A binder for this site on the PTS lactose/cellobiose transporter subunit IIA of Enterobacterales has to cover a helical surface where leucines and methionines lie beside charged and polar groups. Burying the greasy side chains is favorable, but taking water away from their polar neighbors has a cost. No experiment stands behind what follows: the structures are computed, and so is every verdict on binding.

The target sequence is MDKAESIIMELLVNAGTARSLLLAALQRAREGNRHEAEHALAEAQRYIQCAHAMQTELIARDEGSGQFPVNLITVHAQDHLMNAMMLQDLAAHLLELYTRQPVMPPHSSPTSS

The starting design, a 73-residue minibinder, is MRNYTPVQRAAYDFLITFLREHVGDDFSEDEIEEIVEKYVELFVKRALESILEAGERGLLSDEQVEEEARPYL

In silico complex, binder last:
Amino acid sequence: MDKAESIIMELLVNAGTARSLLLAALQRAREGNRHEAEHALAEAQRYIQCAHAMQTELIARDEGSGQFPVNLITVHAQDHLMNAMMLQDLAAHLLELYTRQPVMPPHSSPTSS
Amino acid sequence: MRNYTPVQRAAYDFLITFLREHVGDDFSEDEIEEIVEKYVELFVKRALESILEAGERGLLSDEQVEEEARPYL
């Protein structure tokens, strides 16, 4: 596996990890677990930053020389990063909406009272 | 519905599908559409800012910045 393929694979892994953390953040927010949701969101943002740095490095290494030619794998990896970046902004907004309003009332299984 | 560029259309389609799948029970269809339209525009702005910032940091040349920014203009 050459250097470009290694960078692309790490980009895909980081973007996928970020997506999983964003989904976990949303689930925690829906459950009312604000601190866990914010923590997962912050972790996702760090993985997105890493993936974005890898994309910038990949672009810079090309230098217009064709050293890293455009192909389906490169386009696919860029799509995954773009999707994660779009989800990051959206997830942060949704976390704020869930935090401002009770998503689920305290579950007081009143059958015990 | 706005006249979206191809990048904006792809972003809209992705985000609307994501919201319907993961939070569709919590928001109405009208609310979901309004949220997505807001974030399609924010995404474009953020993507441009990130490309320009990479150029300011010397990570990309001026030509690379222009080429990478083109789909968002």
């Amino acid at each position: 596996m050459d250097k470009a393929e290694s960078i692309i694979m790490e980009l895909l892994v980081n973007a996928g990890t970020a997506r999983s953390l964003l989904l976990a953040a949303l689930q925690r927010a829906r459950e009312g677990n604000r601190h866990e949701a914010e923590h997962a969101l912050a972790e996702a943002q760090r993985y997105i930053q890493c993936a974005h740095a890898m994309q910038t490095e990949l672009i810079a290494r090309d230098e217009g020389s064709g050293q890293f030619p455009v192909n389906l794998i490169t386009v696919h990896a860029q799509d995954h990063l773009m999707n994660a970046m779009m989800l990051q902004d959206l997830a942060a907004h949704l976390l704020e909406l869930y935090t401002r309003q009770p998503v689920m009332p305290p579950h007081s299984s009143p059958t015990s009272s | 519905m706005r006249n979206y560029t191809p990048v904006q259309r792809a972003a809209y389609d992705f985000l609307i599908t994501f919201l319907r799948e993961h939070v569709g029970d919590d928001f109405s269809e009208d609310e979901i559409e309004e949220i997505v339209e807001k974030y399609v525009e924010l995404f474009v702005k953020r993507a441009l800012e990130s490309i320009l910032e990479a150029g300011e940091r010397g990570l990309l040349s001026d030509e690379q910045v222009e080429e990478e920014a083109r789909p968002y203009l």

Each mutant is made from the best design so far, called the parent, and compared with it. Substituted residues always belong to the binder, and the residues they touch belong to the target.

The first mutant, His22→Asp, changes a residue in helix 1 that rests against the target's Leu23. It is predicted to bind far more weakly. No reliable bound structure emerges, but a carboxylate is plausibly a poor neighbor for leucine.

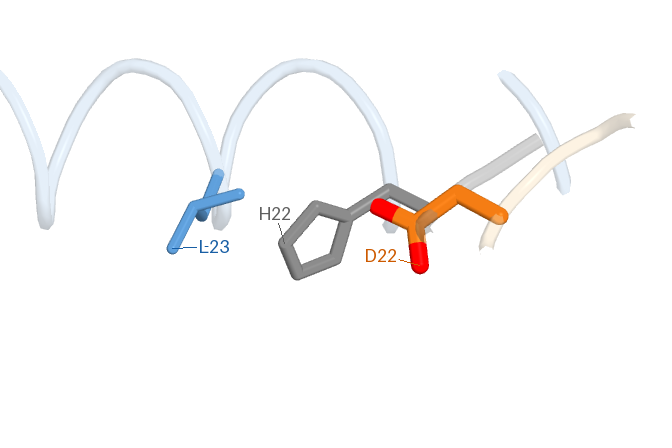
His22→Asp near target Leu23, overlaid on the parent's pose, with the old side chain gray, the new one orange and target residues blue. Each close-up shows one of several predicted models, with close polar atoms joined by dashes; the text counts only contacts that most of the models share.

Leu19→His alters the same helix where it meets the target's Leu90. Predicted binding is much weaker, and the binder cannot be placed with confidence. A polar ring probably suits this hydrophobic contact less well than leucine does.

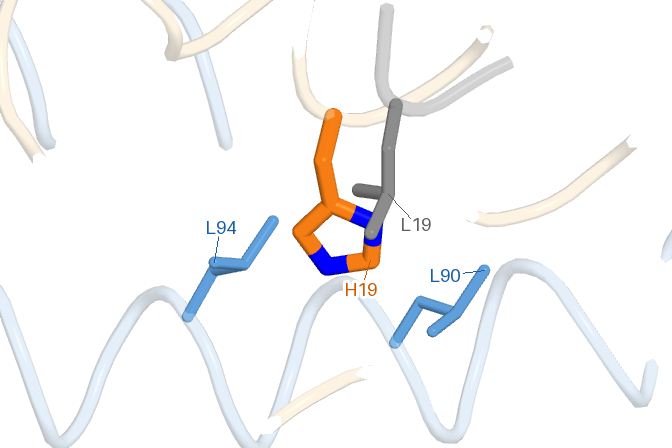
Leu19→His beside target Leu90 and Leu94.

Phe27→Leu replaces a loop residue that lies against the target's Leu94, Leu97 and Tyr98. The prediction is essentially unchanged, and the parent is kept. The new leucine only grazes Leu94, but the binder's Leu19 now reaches that residue, which may offset the loss.

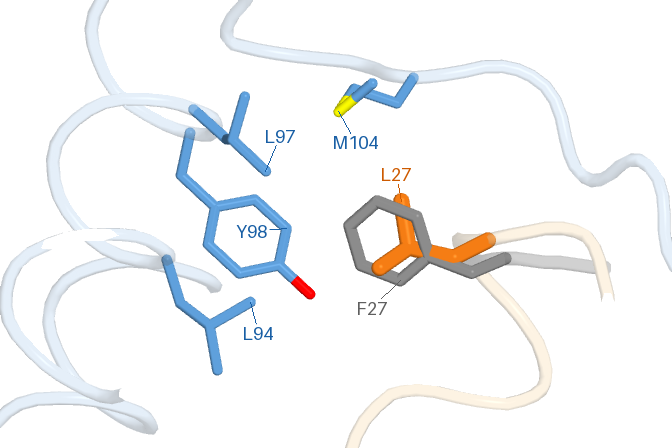
Phe27→Leu with target Leu94, Leu97, Tyr98 and Met104.

The next mutant combines Phe14→Arg, Phe18→Tyr, Leu59→Tyr and Leu60→Val. In the parent, Phe14 covers the target's Asn83, Met86 and Leu87, and Phe18 its Leu23, Leu26, Leu87 and Leu90; the two loop leucines touch Thr56 and Ile59, respectively. The mutant is predicted to bind far more weakly and has no dependable pose. Added charge and polarity over a greasy patch could be responsible, though no substitution is tested alone.

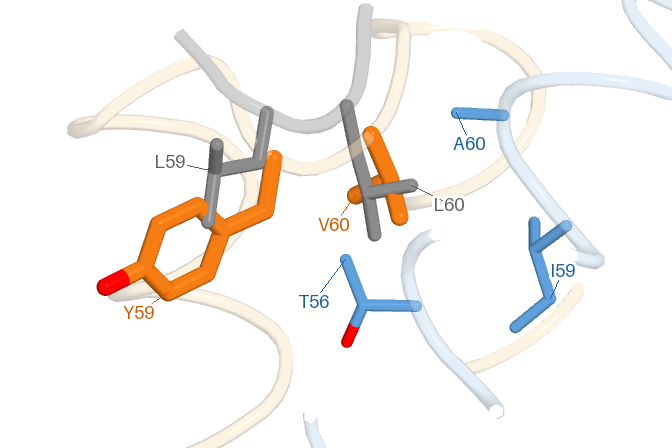
Leu59→Tyr and Leu60→Val on the parent's pose, near target Thr56, Ile59 and Ala60.

Phe14→Ile and Leu19→Tyr come with Leu42→Asn and Arg46→Tyr. The first pair alters the helix 1 contacts already described, while Leu42 and Arg46 in helix 2 meet the target's Asp89, the arginine through a salt bridge. Much weaker binding is predicted, with no trustworthy structure. Reshaped packing and the loss of the positive charge may both contribute.

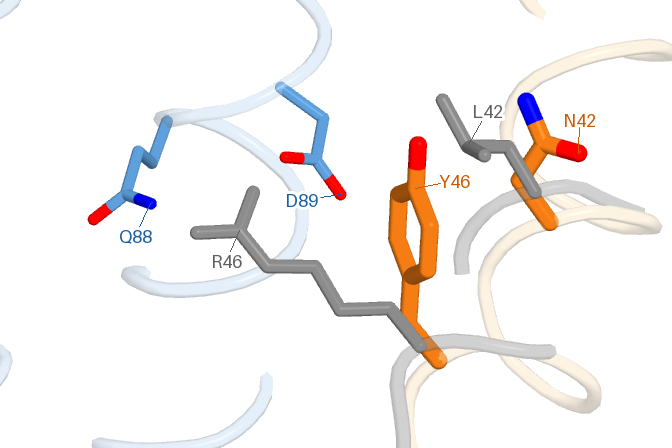
Arg46→Tyr and Leu42→Asn on the parent's pose, near target Gln88 and Asp89.

Another mutant carries Ala11→Glu, Ile35→Phe, Ser50→Gln and Gln64→Glu. Ala11 brushes the target's Met86, Ile35 its Leu90, His93, Leu94 and Leu97, and Ser50 its His52; Gln64 has no lasting contact. Computed binding is far weaker, and the placement is uncertain. Positions in light contact may still lack room for larger side chains.

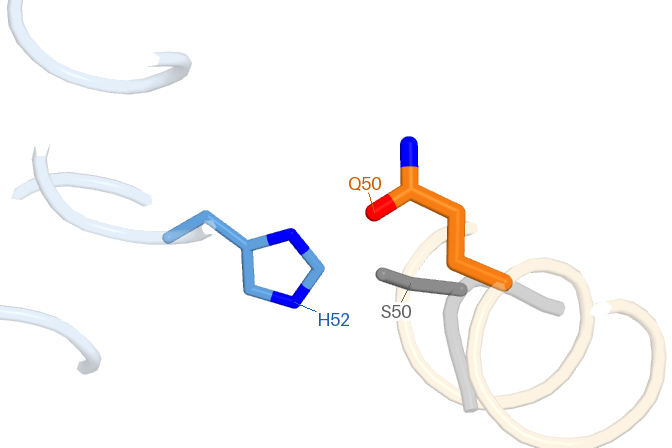
Ser50→Gln on the parent's pose, near target His52.

Tyr39→Glu changes a helix 2 residue that contacts the target's Asp89, Leu90 and His93 and hydrogen bonds to the histidine. This mutant is predicted to bind far more tightly and becomes the parent. Glutamate keeps those contacts and the hydrogen bond, while the binder's Leu19 gains target Leu94 and its Ile35 settles against His93 and Leu97. Removing the bulky ring may let the helices sit closer, outweighing the repulsion expected between the new carboxylate and Asp89.

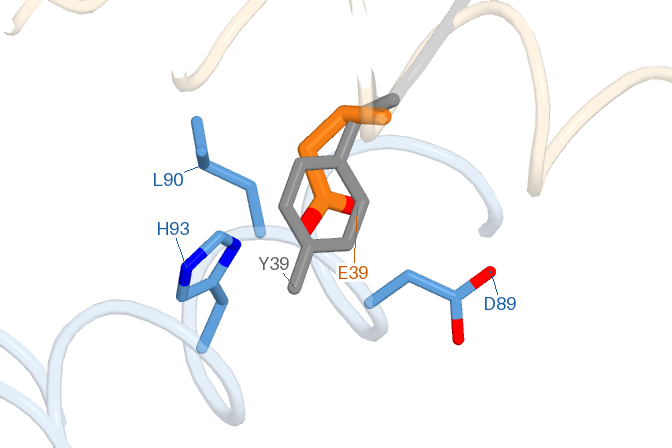
Tyr39→Glu with target Asp89, Leu90 and His93.

In this parent, Arg46→Lys exchanges the residue that forms a salt bridge with the target's Asp89. Predicted binding stays about the same, so arginine is retained. Lysine makes the same bridge, suggesting that either cation serves.

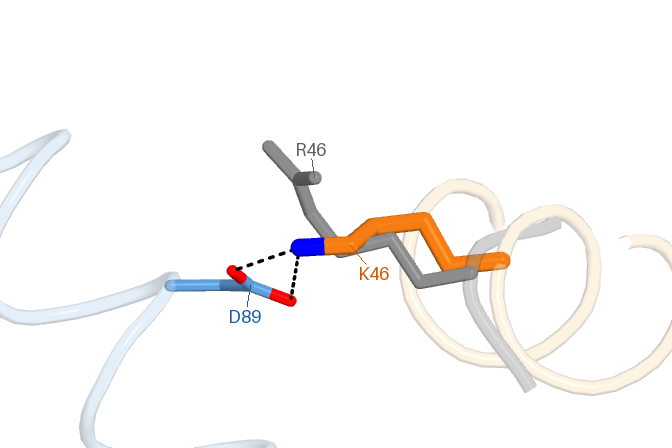
Arg46→Lys opposite target Asp89.

Arg46→Glu reverses the charge of that same partner of Asp89. The mutant is predicted to bind more weakly. The salt bridge gives way to neighboring negative charges, which, taken with the lysine result, points to charge as the useful property here.

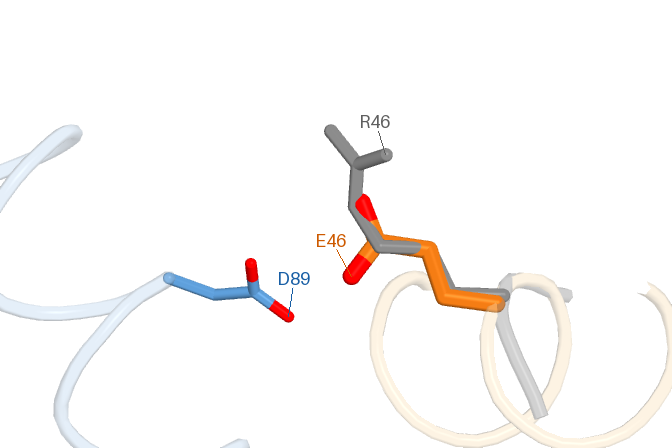
Arg46→Glu opposite target Asp89.

Leu15→Val, Ile35→Leu and Arg46→Lys are made together. Leu15 touches the target's Met86 and Leu90, Ile35 its His93 and Leu97, and Arg46 its Asp89. Weaker binding is predicted. Val15 no longer reaches Leu90 and Leu35 loses Leu97, although the salt bridge survives and the binder's Val23 gains target Tyr98. Since lysine alone makes little difference, the thinner packing at 15, 35 or both is the likelier cause.

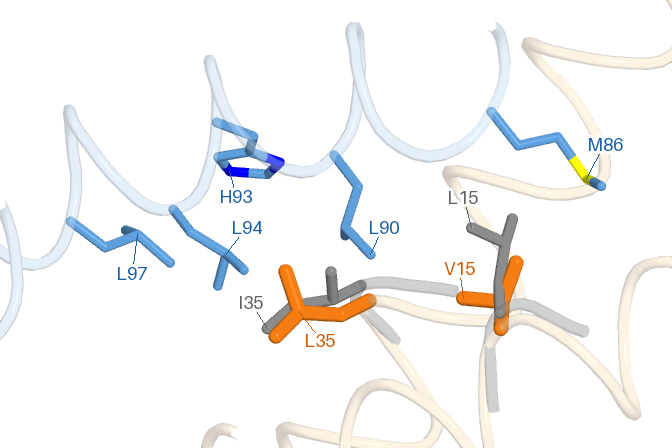
Ile35→Leu and Leu15→Val with target Met86, Leu90, His93, Leu94 and Leu97.

Next come Phe18→Trp, Val23→Ile, Leu59→Val and Tyr72→Glu. Phe18 sits in the target's leucine cluster, Val23 touches its Leu26 and Leu59 its Thr56, while Tyr72 has no persistent partner. The combination is predicted to bind much more weakly, and no convincing complex is found. Larger side chains at 18 and 23 might crowd the cluster, but the effects cannot be separated.

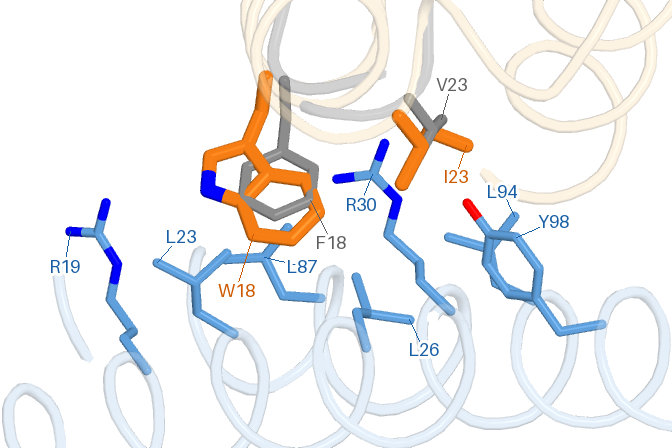
Phe18→Trp and Val23→Ile amid target residues including Leu23, Leu26, Leu87 and Leu94.

Ile35→Ala shortens the side chain lying on the target's His93 and Leu97. Predicted affinity falls sharply. Alanine merely skims Leu90 and His93, and other binder residues suffer too: Phe18 loses Leu90, Leu42 loses Asp89, and Glu39 loses its hydrogen bond to His93. Isoleucine thus appears to help seat a wider stretch of the interface.

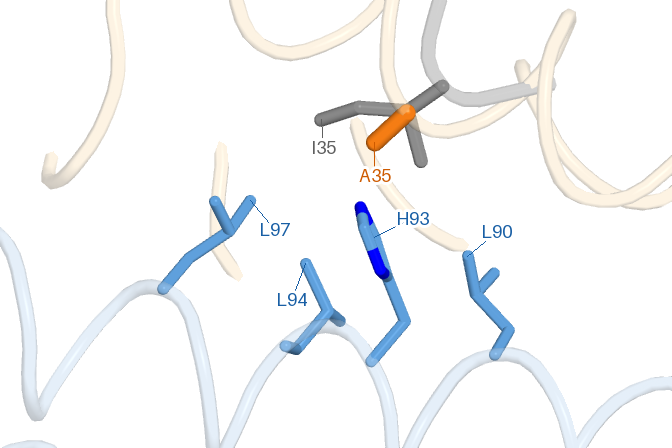
Ile35→Ala with target Leu90, His93, Leu94 and Leu97.

Gln8→Lys, Ile32→Lys and Ser61→Thr all affect residues without a stable target contact. Tighter binding is predicted, and all three are carried forward. The new residues make no stable contact either, so the contacts do not explain the gain.

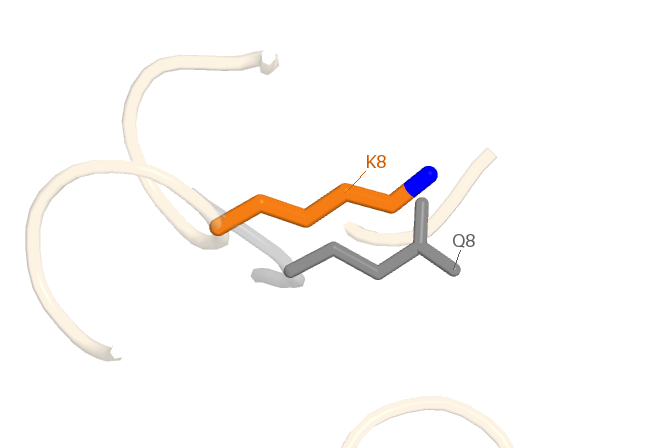
Gln8→Lys, with no target residue near enough to be drawn.

Arg46→Lys is now made in this new parent, where arginine still pairs with the target's Asp89. The mutant is predicted to bind about as tightly and is not adopted. Again the salt bridge persists, consistent with a need for charge more than for a particular shape.

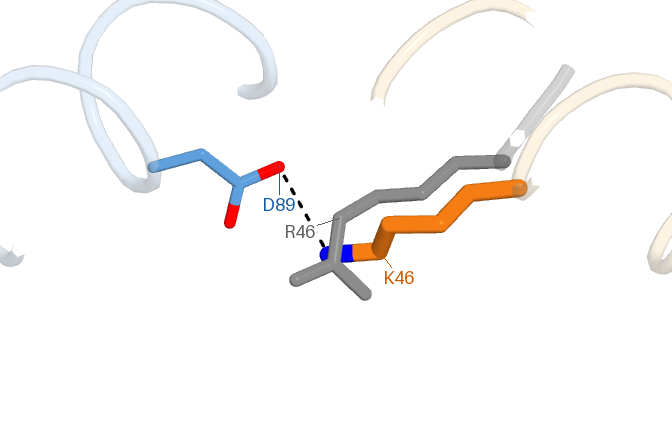
Arg46→Lys beside target Asp89.

Phe14→Asn replaces the ring covering the target's Asn83, Met86 and Leu87. The result is far weaker predicted binding. Asparagine makes only glancing contact with Asn83 and Met86 and none with Leu87; it is probably too small and polar to cover this patch.

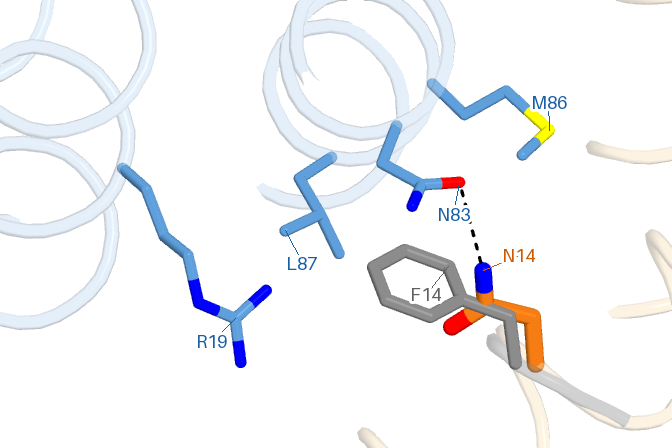
Phe14→Asn with target Arg19, Asn83, Met86 and Leu87.

Ala10→Lys, Val44→Ala, Arg46→Lys and Asp62→Pro form the next mutant. Of the old residues, only Arg46 consistently engages the target, at Asp89. The mutant is predicted to bind more tightly and becomes the parent, with all four substitutions. Lys46 keeps its salt bridge, Lys10 adds one to the target's Asp79, and Ala44 and Pro62 make no steady contact. The added ion pair is a plausible explanation, but no mutant isolates it.

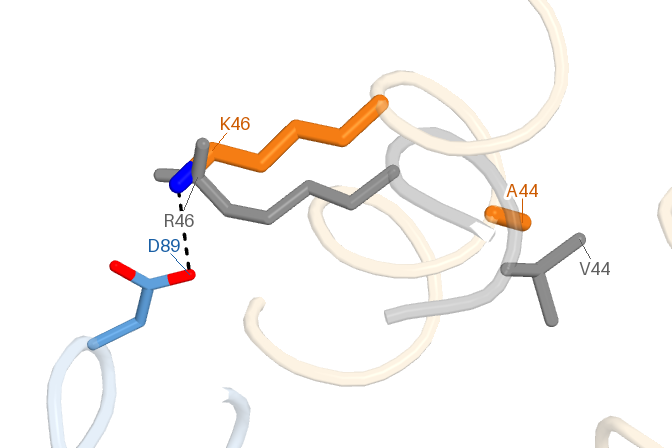
Arg46→Lys and Val44→Ala, shown with target Asp89.

Ile35→Phe enlarges the residue that contacts the target's His93 and Leu97. Binding is predicted to be far weaker. The ring keeps both contacts and adds Leu94, yet the binder's Phe18 loses Leu90, its Leu19 loses Leu94, and its Glu39 no longer hydrogen bonds to His93. The losses resemble those with alanine, suggesting that either too much or too little bulk here unseats the neighbors.

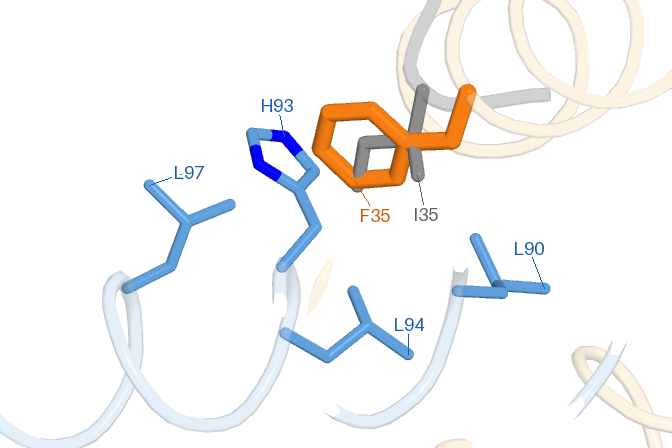
Ile35→Phe with target Leu90, His93, Leu94 and Leu97.

Ala11→Gly, Phe18→Ile, Asp26→Glu and Glu39→Gln are introduced together. Ala11 touches the target's Met86, and Phe18 its Arg19 and leucine cluster. Asp26 pairs with target Arg30 and hydrogen bonds to Tyr98, while Glu39 lies against Asp89 and Leu90 and bonds to His93. This mutant is predicted to bind far more weakly.

Gly11 scarcely reaches Met86, Ile18 retains only Leu23 and Leu87, and Gln39 loses the hydrogen bond, whereas Glu26 preserves both polar links. Elsewhere, the binder's Phe14 trades Met86 for Arg19 and its Phe43 gains Met85, but its Phe27 loses Tyr98 and its Ile35 loses His93. Broadly disturbed packing probably outweighs any relief from removing a negative charge near Asp89, though no one substitution can be blamed.

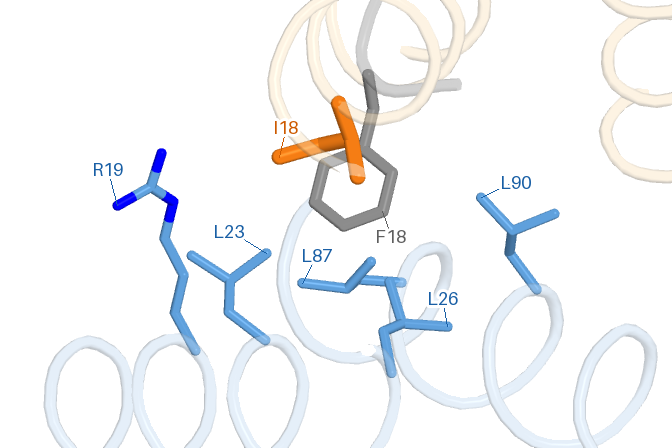
Phe18→Ile with target Arg19, Leu23, Leu26, Leu87 and Leu90.

The best design carries Gln8→Lys, Ala10→Lys, Ile32→Lys, Tyr39→Glu, Val44→Ala, Arg46→Lys, Ser61→Thr and Asp62→Pro. It is predicted to bind far more tightly than the starting design, through a confidently modelled interface.

Its sequence is MRNYTPVKRKAYDFLITFLREHVGDDFSEDEKEEIVEKEVELFAKKALESILEAGERGLLTPEQVEEEARPYL

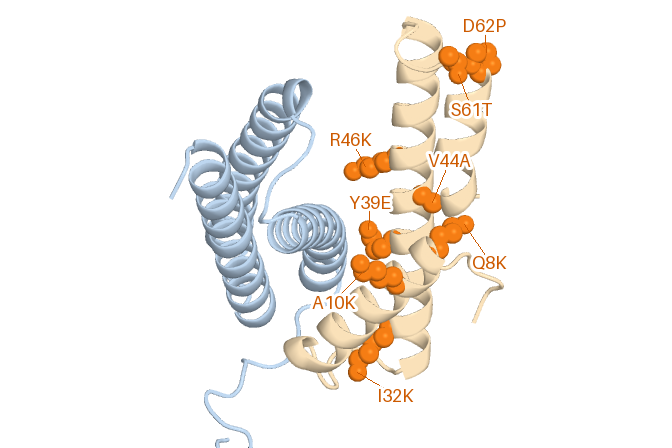
The whole final complex, with the target pale blue, the binder pale orange and side chains that differ from the start as orange spheres.

The predictions favor a binder with a closely fitted hydrophobic center. Phe14 and Phe18 supply rings over the target's Met86 and leucine cluster, supported by Leu15, Leu19 and Phe43. Position 35 does best with isoleucine against target His93 and Leu97, whereas position 27 accepts phenylalanine or leucine. At 39, glutamate is strongly favored over tyrosine, apparently because it keeps the hydrogen bond to His93 while allowing closer packing nearby.

Around that center, the favored design matches the target's charges: arginine or lysine at 46 faces Asp89 and, on less direct evidence, an acid at 26 faces Arg30 and lysine at 10 faces Asp79. The predictions argue against small polar residues such as asparagine at 14, histidine at 19, acids at 22 or 46, and any large change of size at 35.